# Nanobody design against a YCII-related domain protein

The site on this YCII-related domain-containing protein from Bacillota mixes greasy and polar chemistry. Methionines and valines on a helix and neighbouring strands lie among amides, a glutamate and arginines, so a binder has to cover hydrocarbon without stranding charged or hydrogen-bonding groups. All structures, gains, losses and ties described here were calculated, not measured.

Target sequence: MLFMLIVKASKNSEAGNLPPVELMQAMTQFNENLVQAGVRIMARGLHPSSNALRISYPIAGGEPVIMEGPFSEPKDLIAGFILIDVQSKEEAVYWAKRMPDPQGYGEGEIELRQVF

Starting nanobody (VHH): QVQLQESGGGLVQAGGSLRLSCAASGHSISSYAMGWFRQAPGKEREFVGAIWYSGGTTSYADSVKDRFTISRDNAKNTVYLEMNNLKPEDTAVYYCAAMGGLFGVIKLEEDYHYWGQGTQVTVSS

A model of the two together, with the target as the first chain:
């Protein structure tokens, strides 16, 4: 079963500010634990939204509307993700609960989503 | 997309020193962990060392520890590998690589998504 651990953006990650070193080291250890367990498929960080486009379709079948970043709502943005292949949703939740704070500064948030 | 180009490889005698450079373009390296890997003839590509983001923290393979030093110059968008007391077993193609974000393991080549073309280092006995 495929699940995605989605790391939400923050004001600091959008500004290019790194978490404290201790959190970066904890994230490295967490990724090593996923690899050791054989469940990690891939992991990627994303660039800040200043490098992004949003393309919306306000009229069904109509022309797209393009907005260039940066975007102001970090909770609507993704800073990175980890794709895992696990035996159950309970196993996915087990890993999600063990992920360290990926942002610091009181700004961290992750979302667990199943992938088709 | 960040593009990486190694330079400074060549032929050197055992016990000698060499400095490799990795010039980056397209994006600032200040947002990347930067790694050095090498591949000797007939062997798998192996981790040499890495430097974390702008903080200057480094990690090295045991075989090169205390002989090799990684540094970065973010203003020049360049990473360096200073190699001292070179040995014939250091003969390899040396690759510079970049890993964005906090979601990888700095010793694992599969977590690096931008790679240079490599530069040959040959250490004669």
């Amino acid at each position: 079963m495929l699940f995605m651990l989605i790391v939400k953006a923050s004001k600091n990650s959008e500004a290019g500010n790194l978490p404290p070193v201790e959190l970066m080291q904890a994230m490295t250890q967490f990724n090593e634990n996923l690899v050791q367990a054989g469940v990690r498929i891939m992991a990627r960080g994303l660039h800040p939204s200043s490098n992004a486009l949003r393309i919306s379709y306000p009229i069904a079948g109509g022309e797209p509307v393009i907005m260039e970043g940066p975007f102001s709502e970090p909770k609507d943005l993704i800073a990175g993700f980890i794709l895992i292949d696990v035996q159950s949703k309970e196993e996915a939740v087990y890993w999600a609960k063990r992920m360290p704070d990926p942002q610091g500064y009181g700004e961290g948030e992750i979302e667990l989503r199943q992938v088709f | 997309q960040v593009q990486l180009q190694e330079s400074g490889g060549g032929l050197v005698q055992a016990g000698g020193s060499l400095r490799l450079s990795c010039a980056a373009s397209g994006h600032s390296i200040s947002s990347y962990a930067m790694g050095w890997f090498r591949q000797a003839p007939g062997k798998e590509r192996e981790f040499v060392g890495a430097i974390w983001y702008s903080g200057g923290t480094t990690s090295y393979a045991d075989s090169v520890k205390d002989r090799f030093t990684i540094s970065r110059d973010n203003a020049k968008n360049t990473v360096y590998l200073e190699m001292n007391n070179l040995k014939p077993e250091d003969t390899a193609v040396y690759y510079c690589a970049a890993m964005g974000g906090l979601f990888g393991v700095i010793k694992l080549e599969e977590d690096y998504h931008y790679w240079g073309q490599g530069t040959q280092v040959t250490v004669s006995s």

Residues are numbered sequentially along each chain, without an antibody numbering scheme. Each step altered the template, meaning the best design up to that point, and was compared with it.

## 1. Y32→W/G104→P

Binder Y32 in CDR1 grazed target H47, and G104 in CDR3 grazed target T28, N31 and R40. Grafting Y32→W/G104→P onto the template left its predicted grip about the same. W32 found no steady contact, while P104 formed a backbone hydrogen bond to target T28. The binder lost hydrogen bonds to target R40 and R44, so gains and losses may have cancelled.

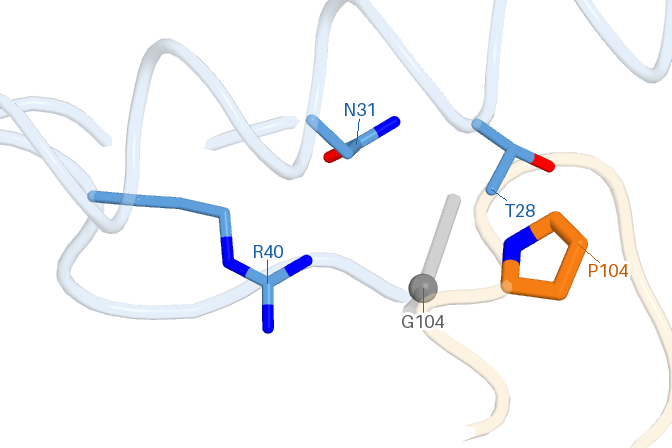
G104→P beside target T28, N31 and R40, with the old side chain gray, the new one orange and target residues blue. In every panel, a dashed line is a polar contact in that particular model; the description keeps to bonds found in a majority of the models.

## 2. W52→I/F103→W

Binder W52 in CDR2 rested on target M24, Q25 and T28. F103 in CDR3 nestled among target V7, M27, A43, R44, G45, A79, G80 and I82, with a backbone hydrogen bond to R40. Swapping in W52→I/F103→W was predicted to give a roughly equal binder. I52 had no steady contact, and W103 reached target F81 but gave up M27, A43, A79, I82 and the hydrogen bond. The contacts do not explain why these losses cost so little.

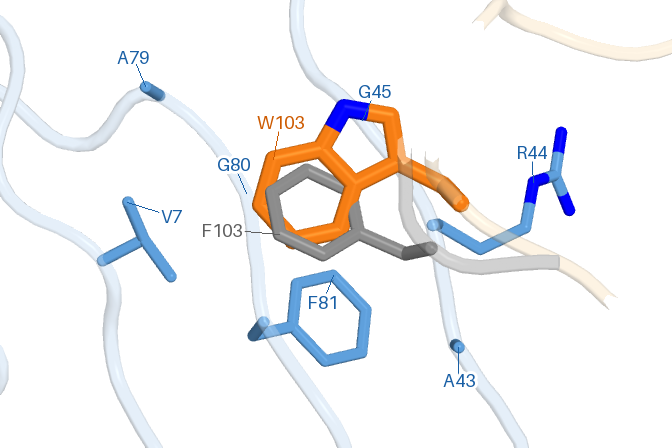
F103→W among target V7, A43, R44, G45, A79, G80 and F81.

## 3. G104→S

Binder G104 lay at the edge of contact with target T28, N31 and R40. With G104→S, recognition was expected to continue essentially unaltered. Serine only brushed target T28 and N31, and was probably small enough to fit without adding anything useful.

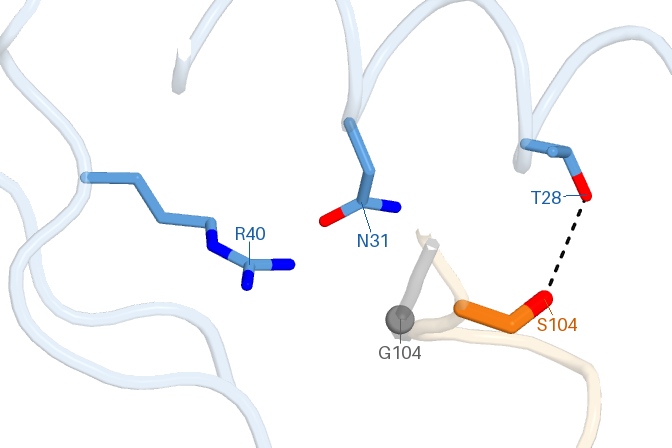
G104→S near target T28, N31 and R40.

## 4. M99→L

Binder M99 in CDR3 had no steady contact with the target. By the model's reckoning, the M99→L variant bound about as well as the template. Leucine made no lasting contact either, as might be expected when similar hydrophobic residues are exchanged away from the interface.

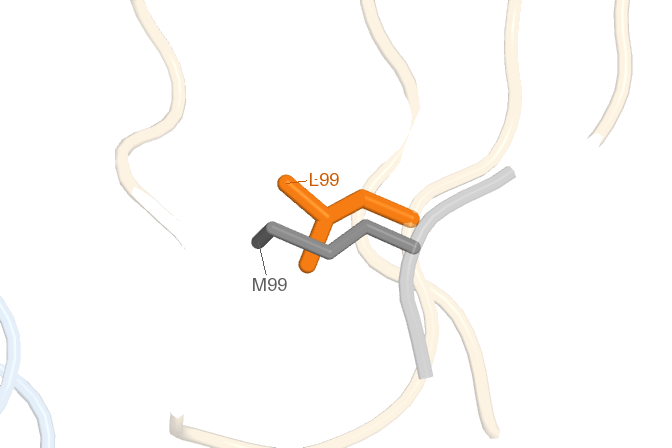
M99→L, with no target residue close enough to draw.

## 5. A33→I

Binder A33 in CDR1 also lacked a steady target contact. According to the prediction, the A33→I variant bound better, and it became the template. Isoleucine made no steady contact at this stage, and binder H113 lost its hydrogen bond to target R44, so the contacts do not account for the gain. The larger, branched side chain may have braced the neighbouring loops.

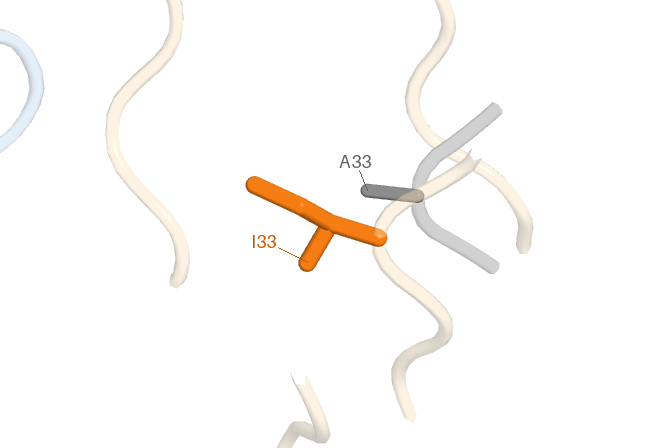
A33→I, with no target residue within drawing range.

## 6. W52→Y/S54→D

In CDR2 of the new template, W52 lay against target Q25 and T28, and S54 skimmed target V21. With W52→Y/S54→D, the modelled interaction was reinforced, and both substitutions were carried forward. Y52 covered target V21, M24 and Q25, while D54 settled against V21. A closer fit along the helix is a plausible reason, although this step could not divide the credit.

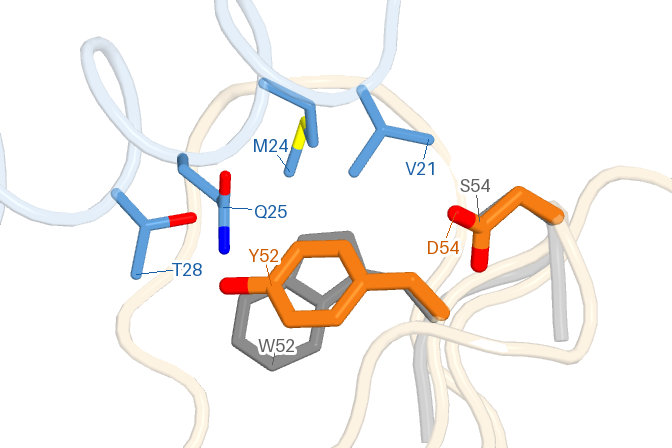
W52→Y/S54→D beside target V21, M24, Q25 and T28.

## 7. Y53→I/G104→N

Binder Y53 in CDR2 touched target L18, V21 and M24 and hydrogen-bonded to the backbone of P19, while G104 still grazed target T28, N31 and R40. Introducing Y53→I/G104→N loosened the predicted grip, and the template stayed. I53 kept target L18 and M24 but lost V21 and, lacking a hydroxyl, the bond to P19. Binder S31 and L102 also lost packing, although N104's backbone and Y52 both bonded to target T28. Either the missing tyrosine or the added bulk at 104 could have been responsible.

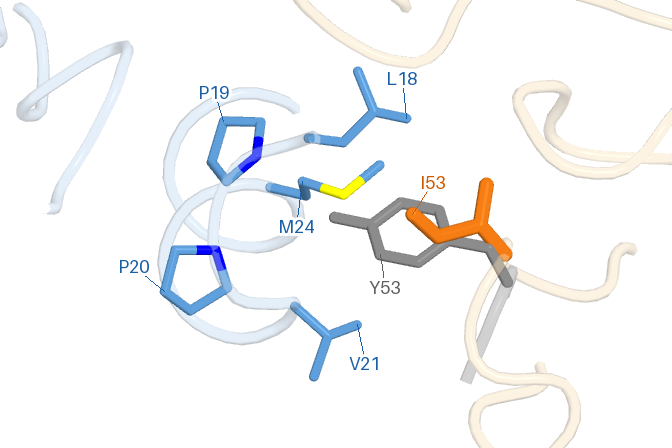
Y53→I beside target L18, P19, P20, V21 and M24.

## 8. S31→H

Binder S31 in CDR1 leaned on target L18. Swapping in S31→H gave a binder predicted to be about as good as the template. Histidine met the same leucine and nothing new, suggesting that this position had room to spare but little to gain.

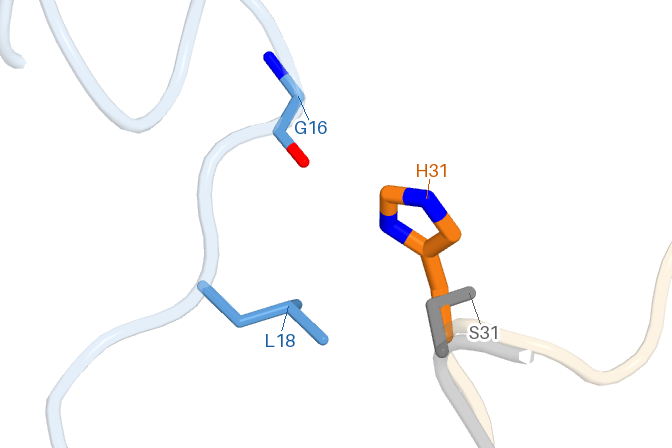
S31→H near target G16 and L18.

## 9. L102→I

Binder L102 in CDR3 sat against target P19 and M24. After L102→I, computed recognition was little changed. Isoleucine kept both partners and also reached target P102. This nonpolar patch apparently accepted either branching pattern.

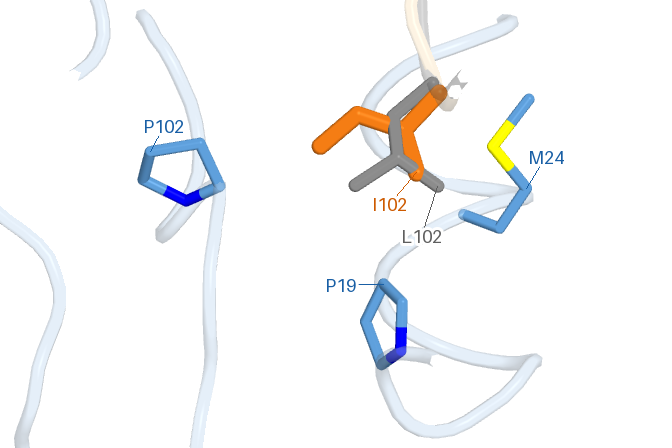
L102→I against target P19, M24 and P102.

## 10. I106→N

Binder I106 in CDR3 rested on target T28. The model rated the I106→N variant about as good a binder as the template. Asparagine made only glancing contact with T28. Elsewhere, binder Y52 hydrogen-bonded to target T28, F103 regained its backbone bond to target R40, and K107 formed a salt bridge with target E32. These polar links may have offset the lost packing.

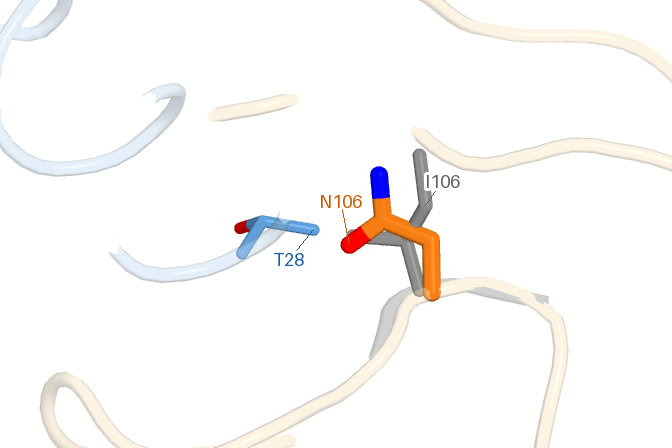
I106→N next to target T28.

## 11. F103→W

Binder F103 was surrounded by target V7, M27, A43, R44, G45, G80 and I82. In the prediction, the F103→W variant, now tested alone, bound much like the template. Tryptophan lost target A43 and I82 but added a backbone hydrogen bond to N31, and binder Y52 bonded to target T28. The pocket seemed to accept a larger aromatic ring without rewarding it.

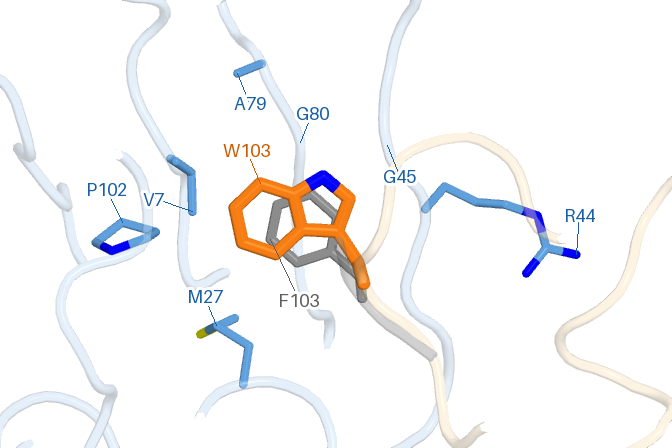
F103→W among target V7, M27, R44, G45, A79, G80 and P102.

## 12. G104→E

Binder G104, with no side chain, made only fleeting contact with target T28, N31 and R40. G104→E undermined the modelled interaction and was dropped. Glutamate lay against target R44 and hydrogen-bonded to the backbone of G45, and further backbone bonds appeared nearby, but binder Y53 shifted from target M24 to P19. Accommodating a long, charged side chain may have disturbed the fit more than the new bonds repaid.

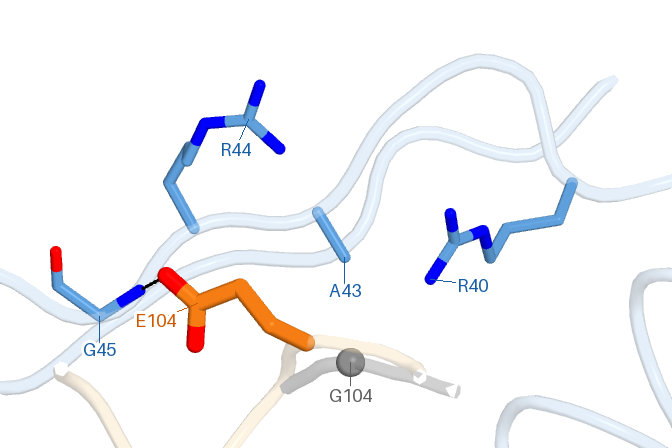
G104→E beside target R40, A43, R44 and G45.

## 13. G104→Q

The same binder glycine, close to target T28, N31 and R40, was replaced by glutamine. Grafting G104→Q onto the template weakened its predicted hold, and it was not kept. Glutamine brushed target T28, N31, A43, R44 and G45 without settling, although binder F103 gained packing on target F81 and a backbone bond to R40. Since neutral glutamine and charged glutamate both fared worse while serine was tolerated, size looked a likelier problem than charge.

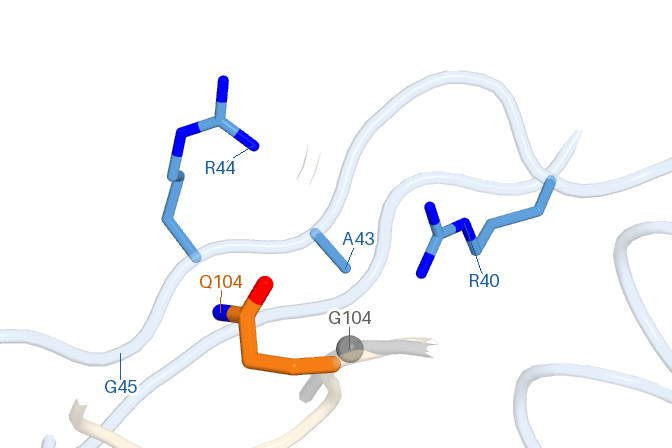
G104→Q beside target R40, A43, R44 and G45.

## 14. I106→L

Binder I106 again started in contact with target T28. Swapping in I106→L produced a predicted stronger binder, which became the template. Leucine itself only skimmed T28, while binder Y52 now both packed against and hydrogen-bonded to it, and Y53 left target V21. Leucine may have let Y52 seat more closely. The hydrogen bond alone is an insufficient explanation, because it also appeared in steps that brought no gain.

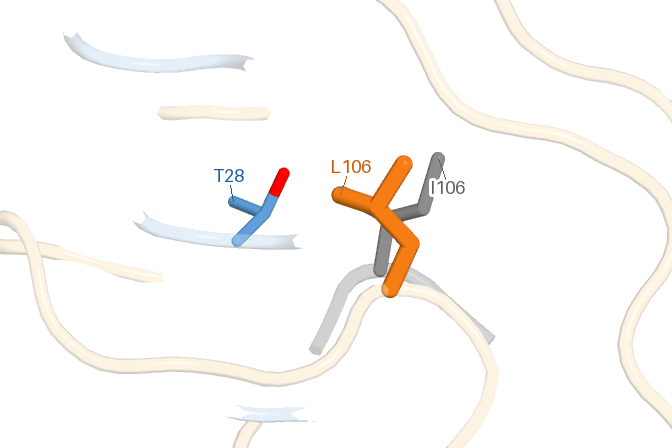
I106→L next to target T28.

## 15. H113→D

Binder H113 in CDR3 lay against target R44. With H113→D, recognition was predicted to remain about the same. Despite its complementary charge, aspartate formed no steady contact with the arginine. Binder Y53 regained target V21, and F103 made a backbone bond to target N31. Either these compensated or the histidine had contributed little.

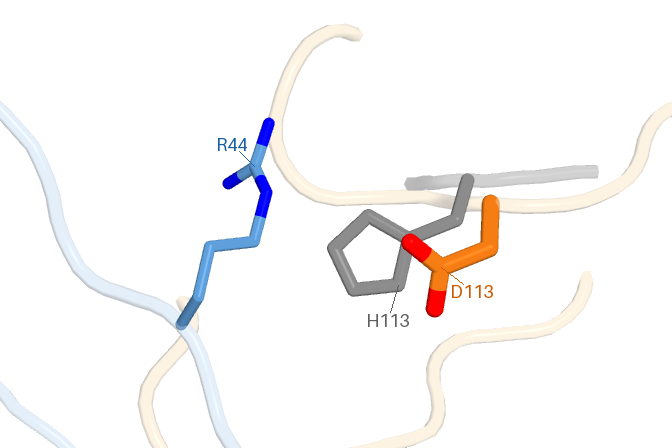
H113→D near target R44.

## 16. Y52→W

Binder Y52 spanned target V21, M24, Q25 and T28 and hydrogen-bonded to T28. By the model's reckoning, the Y52→W variant was a weaker binder, so tyrosine stayed. Tryptophan retained only target V21 and Q25, although binder Y53 picked up V21. In this template, tyrosine's slimmer ring and hydroxyl probably suited the helix better. Whether D54 had also helped in step 6 remained open.

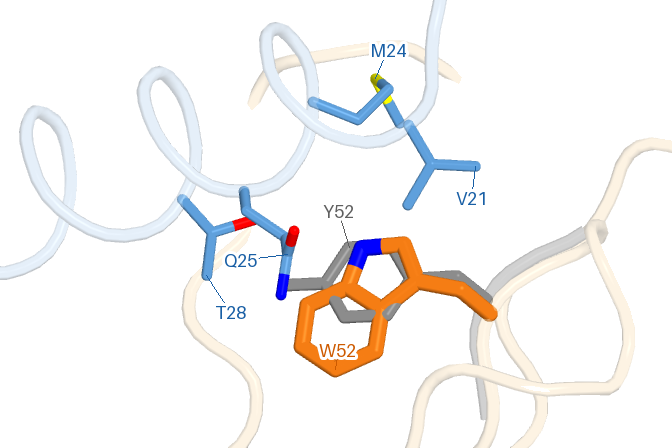
Y52→W beside target V21, M24, Q25 and T28.

## The resulting design

The best design came from step 14 and carried A33→I/W52→Y/S54→D/I106→L. It was predicted to bind far better than the starting nanobody, with a confidently modelled interface in which binder I33 now touched target M24.

Final sequence: QVQLQESGGGLVQAGGSLRLSCAASGHSISSYIMGWFRQAPGKEREFVGAIYYDGGTTSYADSVKDRFTISRDNAKNTVYLEMNNLKPEDTAVYYCAAMGGLFGVLKLEEDYHYWGQGTQVTVSS

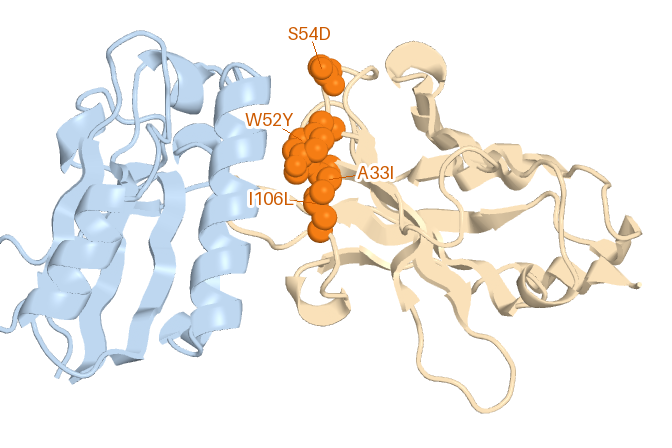
The final complex, with the target pale blue, the binder pale orange and side chains that differ from the start as orange spheres.

## What this target wants from a binder

The predictions favored an aromatic residue, F or W, at binder position 103, in the pocket around target V7, M27, R44, G45 and G80. Along the target's V21–T28 helix they favored binder Y52, whose ring offered packing and whose hydroxyl could hydrogen-bond. Beside it, binder Y53 covered target L18 and M24 and bonded to the P19 backbone, and D54 met target V21, though neither was tested alone. Leucine or isoleucine served at binder 102, against target P19 and M24.

Binder I33 and L106 each improved predicted binding with little direct contact, possibly by positioning their neighbours. At the rim, binder V105 rested on target N31 and E32 and L108 on V35, while salt bridges joined binder K107 to target E32 and binder D111 to target R40. Those residues were never varied.

The predictions argued against long side chains such as E or Q at binder 104, where glycine or serine sufficed, and against restoring tryptophan at 52. Replacing Y53 with isoleucine also fared poorly, but only in combination with asparagine at 104.